Student: The target is a YbjN domain-containing protein from Pedobacter sp. BS3, possibly a single domain: MFLFGIAGTNGSFQCFADLNEDESQFIFSSICGANTPAEKKRKMLELLNAINYKLFFGNFEMNWEDGEIRFRTSISYKNLNININFIEELIMTNIITMDKSLPSIMERMFGDISIEKAIEHATKEE

The starting 85-residue minibinder is: MIVIIYIKNKDYKLSSPSGKKMLRVLARVIKKLSKKGMTASMELVFNSKKGVVLYVNLDENEEELDIILQEFEDNDIEIERIEIL

Backbone model:
């Protein structure tokens, strides 16, 4: 298990990496630095689901009890020869997706951004 | 002890080619440390004013630092300085 932080230009978030060779699993999660307030949880789920639907890889998830938001990329590679490039892509896609989405998440959490604008900002090409 | 590694190139941004290179190197470090049964506490800071800084908590894991430095060298990542606290 491996923990590290990312402090980027769009915000700070923690990361968790677990490469379990015995179970042939790799899980990478980035954790949003702020928790969704209780009154914003349903609005946040709408945004996270809309973002997820447009992604090729990985998913946002929110802990309903405390409003914690994570982005998870993972692979099970039992009986496969896994290339290091796949692990790199899962990590890179994860961190970049969280950083890209963070402004929209924060505006939805603390502001009043419309879901359409939040999705556009979170999913536009750069 | 805490080791602070300052990266020489100050133009590392997370989404830039240089930032993506750093993330690839981090992925390779994670894989190597995991294969050795090691765990680590690290913080990678992408800051436009300070560039990229890596904080590493090294209790009895000097091998962890060696692995990190070797990956930096193998990928042509230049280090400005290293501080030990």

Where do they meet?

Tutor: The binder's second strand pairs with the target strand around Gly5 and Ala7. Its first helix lies across the target's Phe2, Phe4 and Leu19 and a helix spanning Ile84 to Asp99. All structures and binding effects here are a model's estimates, not measurements.

Student: Mutations are in the binder, and the partners I name are the target's. First come alanine 40 to valine and serine 48 to tyrosine, both in loops. Ala40 touches Phe2; Ser48 has no steady partner. I claim predicted binding improves. Agree?

Tutor: Agree, and this becomes the running best. Val40 may cover Phe2 more fully, while Tyr48 finds no lasting contact, but neither mutation is isolated.

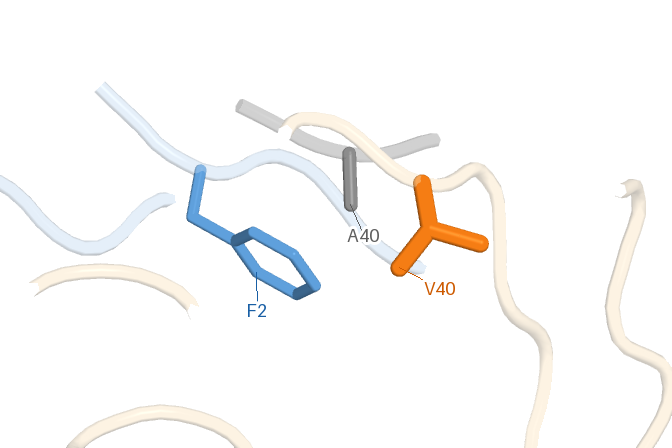
Alanine 40 to valine beside Phe2, with the old side chain gray, the new orange and target residues blue. Dashes in these pictures mark polar contacts in a single prediction; the text follows the consensus of the predictions, so the two can differ.

Student: Lys20 touches Ile96; Leu44 packs against Ile6 and makes backbone hydrogen bonds with Gly5 and Ala7. Do lysine 20 to aspartate and leucine 44 to arginine improve predicted recognition?

Tutor: No, it worsens greatly, with no reliable pose. Charges probably suit these hydrophobic partners poorly, though either mutation could be responsible.

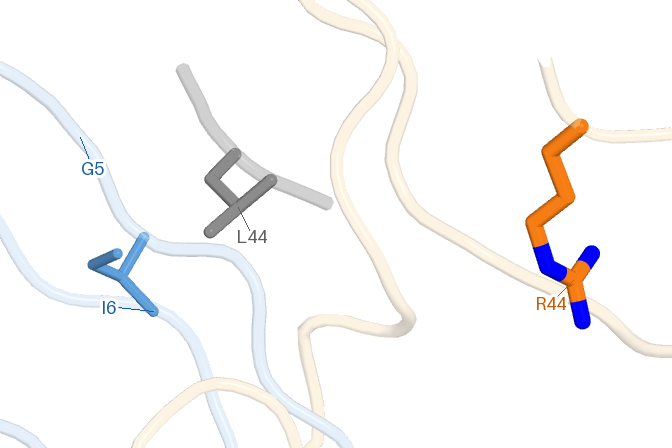
Leucine 44 to arginine, overlaid on the earlier pose, near Gly5 and Ile6.

Student: Glu43, in the strand, rests on Gly5. Is predicted binding lower or higher after glutamate 43 to aspartate?

Tutor: Lower. Asp43 hydrogen-bonds to Gly5's backbone, but aspartate generally suits strands less well, which may outweigh that.

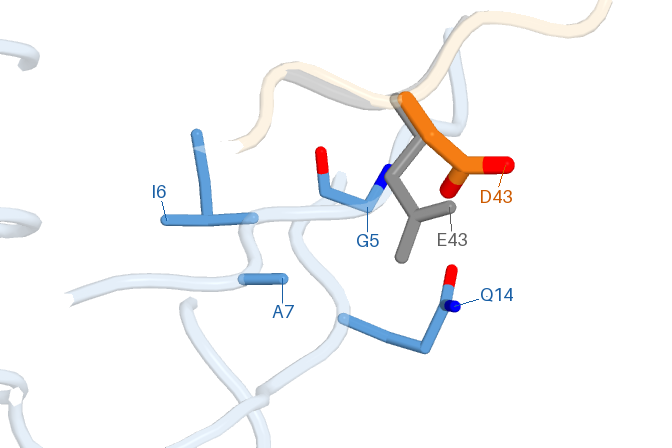
Glutamate 43 to aspartate near Gly5, Ile6 and Ala7.

Student: Take that mutation with valine 45 to tyrosine, where Val45 touches Ala7. Suppose I call this a better binder.

Tutor: The prediction disagrees: it is far worse, with no convincing placement. Asp43 alone costs less, so the bulky ring probably adds trouble.

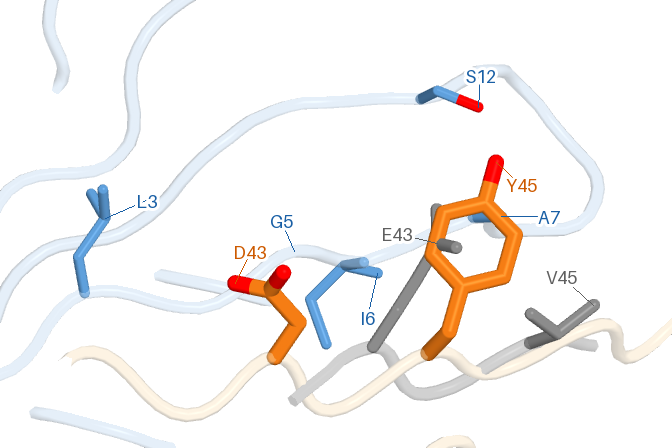
Glutamate 43 to aspartate and valine 45 to tyrosine, overlaid on the earlier pose, near Gly5 and Ala7.

Student: Loop residue Leu14 touches Ile95, Ile96 and Asp99, and Phe46's backbone bonds to Ala7. Do leucine 14 to asparagine and phenylalanine 46 to lysine improve recognition?

Tutor: No, predicted recognition falls sharply, and the pose is uncertain. Losing two hydrophobic side chains together is a plausible cause.

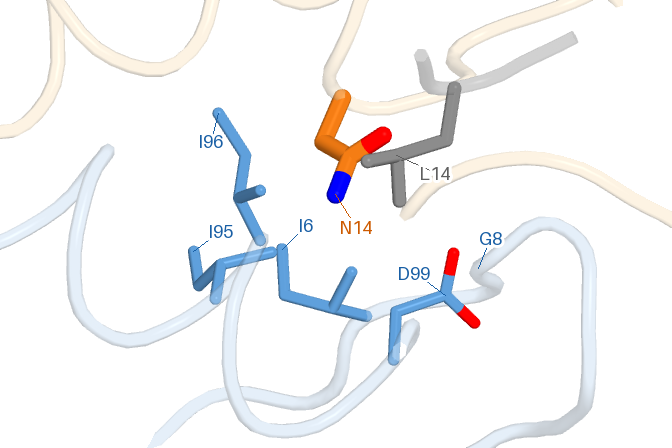
Leucine 14 to asparagine near Ile95, Ile96 and Asp99.

Student: Leu44 and Phe46 both pair with the target strand. Is binding lower or higher after leucine 44 to isoleucine and phenylalanine 46 to arginine?

Tutor: Lower, in the model. Ile44 reaches Ile95 and Arg46 forms a salt bridge with Asp99, but the pose shifts and both lose their backbone bonds to Ala7. The weakened pairing may explain it.

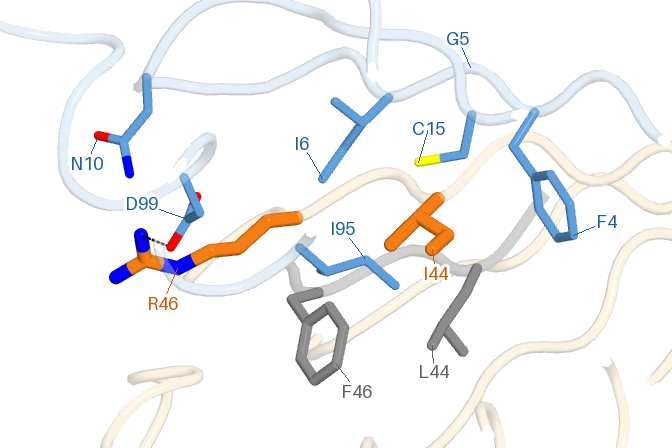
Leucine 44 to isoleucine and phenylalanine 46 to arginine near Ile6, Ile95 and Asp99.

Student: On the helix, Arg28 forms a salt bridge with Glu88. I claim arginine 28 to histidine beats the running best.

Tutor: Disagree; predicted binding is about equal. His28 hydrogen-bonds to Glu88 and touches Ile84, apparently a fair trade.

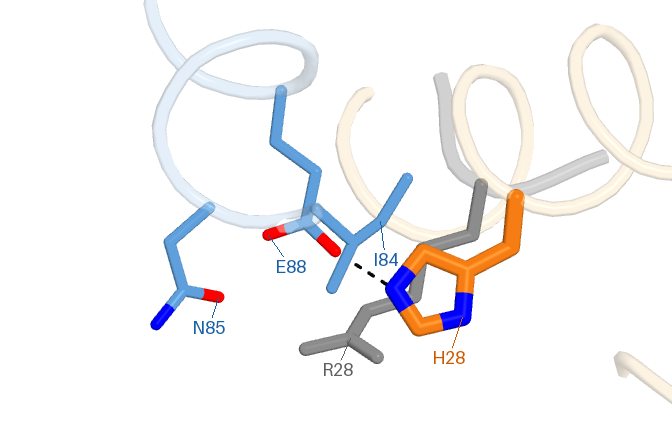
Arginine 28 to histidine near Ile84 and Glu88.

Student: Helix residue Leu26 touches Phe4; strand residue Met42 touches Phe2 and bonds to Gly5 through its backbone. Do leucine 26 to valine and methionine 42 to arginine improve recognition?

Tutor: No, the prediction is far worse and offers no dependable pose. Valine may fall short of Phe4, or arginine may bring charge into the aromatic patch.

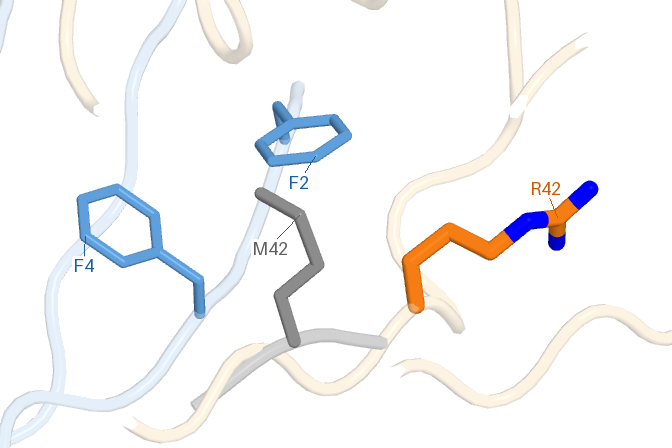
Methionine 42 to arginine, overlaid on the earlier pose, near Phe2 and Phe4.

Student: Arg24, on the helix, currently lies against Met92. Is predicted binding lower or higher after arginine 24 to tyrosine?

Tutor: Lower. Tyr24 hydrogen-bonds to Asn85 and touches Glu88, but leaves Met92, and the binder's Lys35 loses its salt bridge with Glu21. Those losses may dominate.

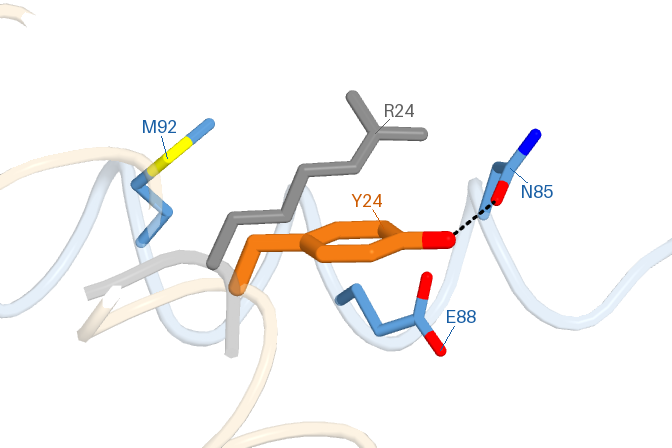
Arginine 24 to tyrosine near Asn85, Glu88 and Met92.

Student: Met42 and Leu44 cover Phe2 and Ile6. I claim methionine 42 to isoleucine with leucine 44 to methionine binds better.

Tutor: Disagree; it is predicted to be far worse, without a trustworthy pose. Both remain hydrophobic, so shape probably matters at one or both positions.

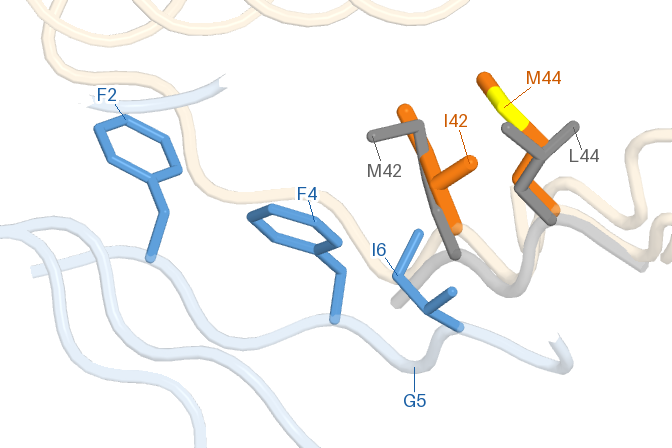
Methionine 42 to isoleucine and leucine 44 to methionine near Phe2, Phe4 and Ile6.

Student: Loop residue Ser15 has no steady partner, and helix residue Lys35 pairs with Glu21. Do serine 15 to valine and lysine 35 to glutamate improve predicted recognition?

Tutor: No, it worsens. Val15 only grazes Ile96 and Asp99, while Glu35 sits near Glu21. Repulsion is a likely contributor, though it isn't tested alone.

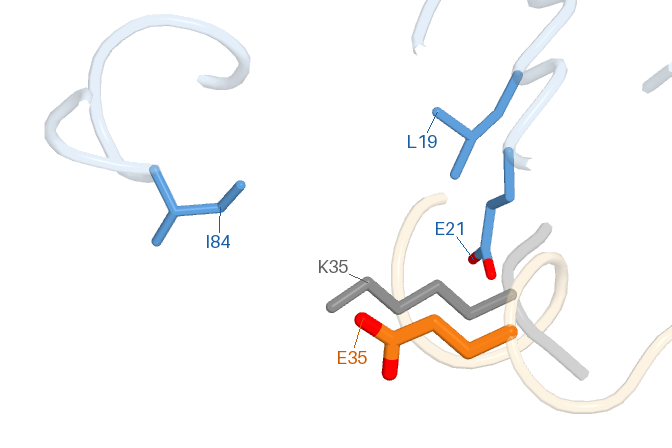
Lysine 35 to glutamate near Leu19 and Glu21.

Student: Leu14 sits against Ile95, Ile96 and Asp99. Is binding lower or higher after leucine 14 to tyrosine alone?

Tutor: Predicted binding is much lower, and the pose is unresolved. This spot seems to need a compact aliphatic side chain.

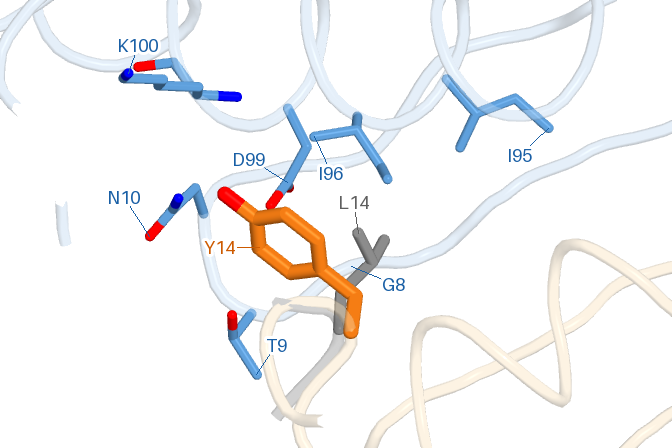
Leucine 14 to tyrosine, overlaid on the earlier pose, near Ile95, Ile96 and Asp99.

Student: Helix residue Lys31 touches Ile84. I claim lysine 31 to tyrosine binds better.

Tutor: The prediction agrees, making this the running best. Tyr31 packs against Leu19, Ile84 and Ile87, and a ring probably covers that hydrophobic patch better than lysine does.

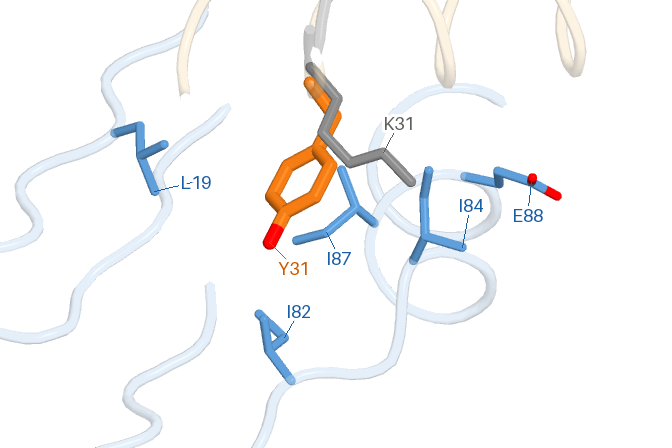
Lysine 31 to tyrosine near Leu19, Ile84 and Ile87.

Student: Arg28 now touches Ile84 as well as Glu88, and Ser34, further along the helix, touches Leu19. Do arginine 28 to histidine and serine 34 to histidine improve recognition?

Tutor: No, predicted recognition is about the same, so neither is kept. The histidines retain those partners and hydrogen-bond to Glu88 and Leu19's backbone respectively, seemingly without net gain.

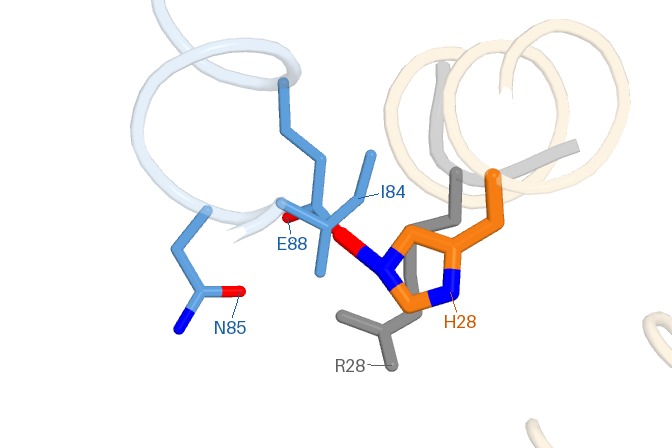
Arginine 28 to histidine near Ile84, Asn85 and Glu88.

Student: Loop residue Ser41 just brushes Leu3. Is predicted binding lower or higher after serine 41 to glutamate?

Tutor: Higher, giving a new running best. Glu41 has no steady partner, so the contacts don't explain the gain.

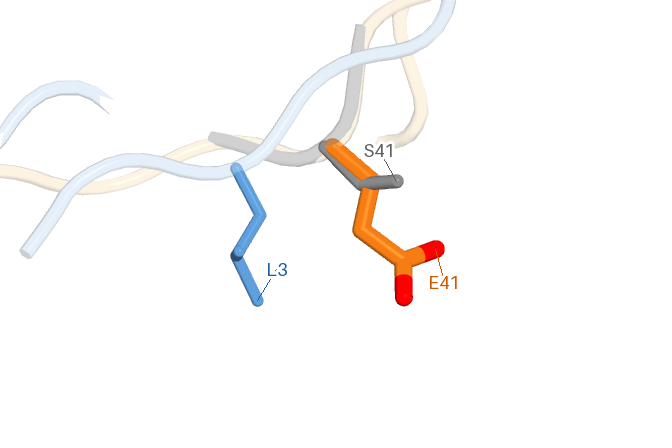
Serine 41 to glutamate near Leu3.

Student: Leu44 still packs against Ile6 and bonds to Gly5 and Ala7. I claim leucine 44 to isoleucine alone binds better.

Tutor: Disagree; predicted binding is worse. Ile44 keeps those contacts and adds Phe4, but the binder's Leu14 loses Thr9 and Ile96, and its Ser34 loses Leu19. Branching nearer the backbone may disturb the wider fit.

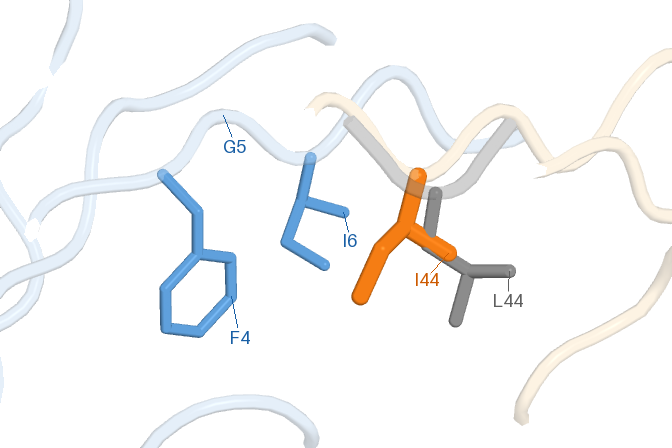
Leucine 44 to isoleucine near Phe4, Gly5 and Ile6.

Student: Helix residue Leu23 packs against Ile95 and Ile96. Does leucine 23 to glycine improve predicted recognition?

Tutor: No, it worsens. Gly23 only skims Met92, probably leaving a gap and loosening the helix, despite new salt bridges from the binder's Arg24 to Glu88 and Glu89.

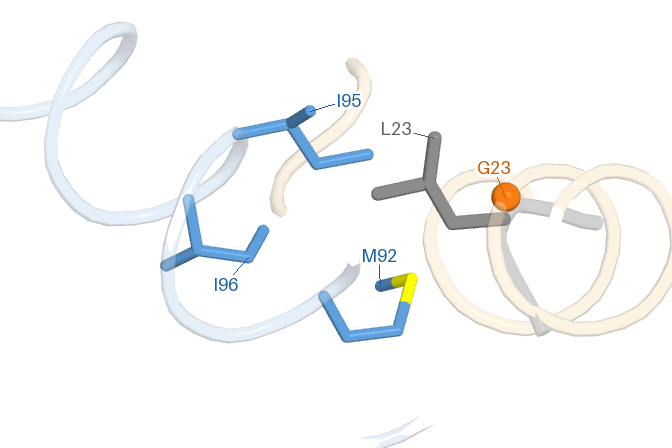
Leucine 23 to glycine near Met92, Ile95 and Ile96.

Student: Ser15 grazes Glu126, while Met42 touches Phe2 and bonds to Gly5. Is predicted binding lower or higher after serine 15 to aspartate and methionine 42 to leucine?

Tutor: Higher, and both are kept. Asp15 only brushes Ile96, and Leu42 preserves methionine's contacts. The binder's Leu14, Lys20 and Thr39 gain Ile95, Met92 and Phe2 respectively, suggesting a snugger fit that neither mutation can claim alone.

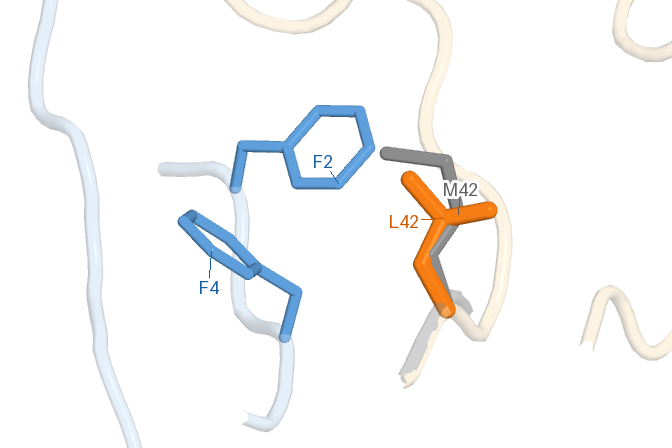
Methionine 42 to leucine near Phe2 and Phe4.

Student: Which design is best overall?

Tutor: That one, carrying Asp15, Tyr31, Val40, Glu41, Leu42 and Tyr48. It has a confident modelled interface and is predicted to bind far better than the start: MIVIIYIKNKDYKLDSPSGKKMLRVLARVIYKLSKKGMTVELELVFNYKKGVVLYVNLDENEEELDIILQEFEDNDIEIERIEIL

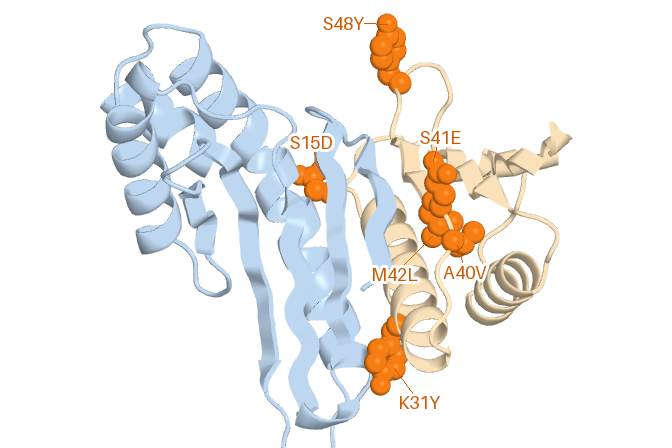
The final complex, target pale blue and binder pale orange, with side chains that differ from the start as orange spheres.

Student: What does this target want from a binder?

Tutor: The predictions favor a strand whose positions 42, 44 and 46 pair with the target's Gly5 and Ala7, with leucine at 42 and 44, glutamate at 43, valine at 45 and phenylalanine at 46. They favor leucines at binder positions 14 and 23 against Ile95 and Ile96, hydrophobic residues at 26, 30, 33 and 40 over Phe2 and Phe4, and tyrosine at 31 against Leu19, Ile84 and Ile87. At the rim, arginine or histidine at 28 suits Glu88, and lysine at 35 suits Glu21.

They disfavor tyrosine at 14 or 24, glycine at 23, aspartate at 43 and isoleucine at 44. Charges at 42, 44 or 46, bulk at 45 and an acid facing Glu21 also look best avoided, though that evidence comes only from paired mutations.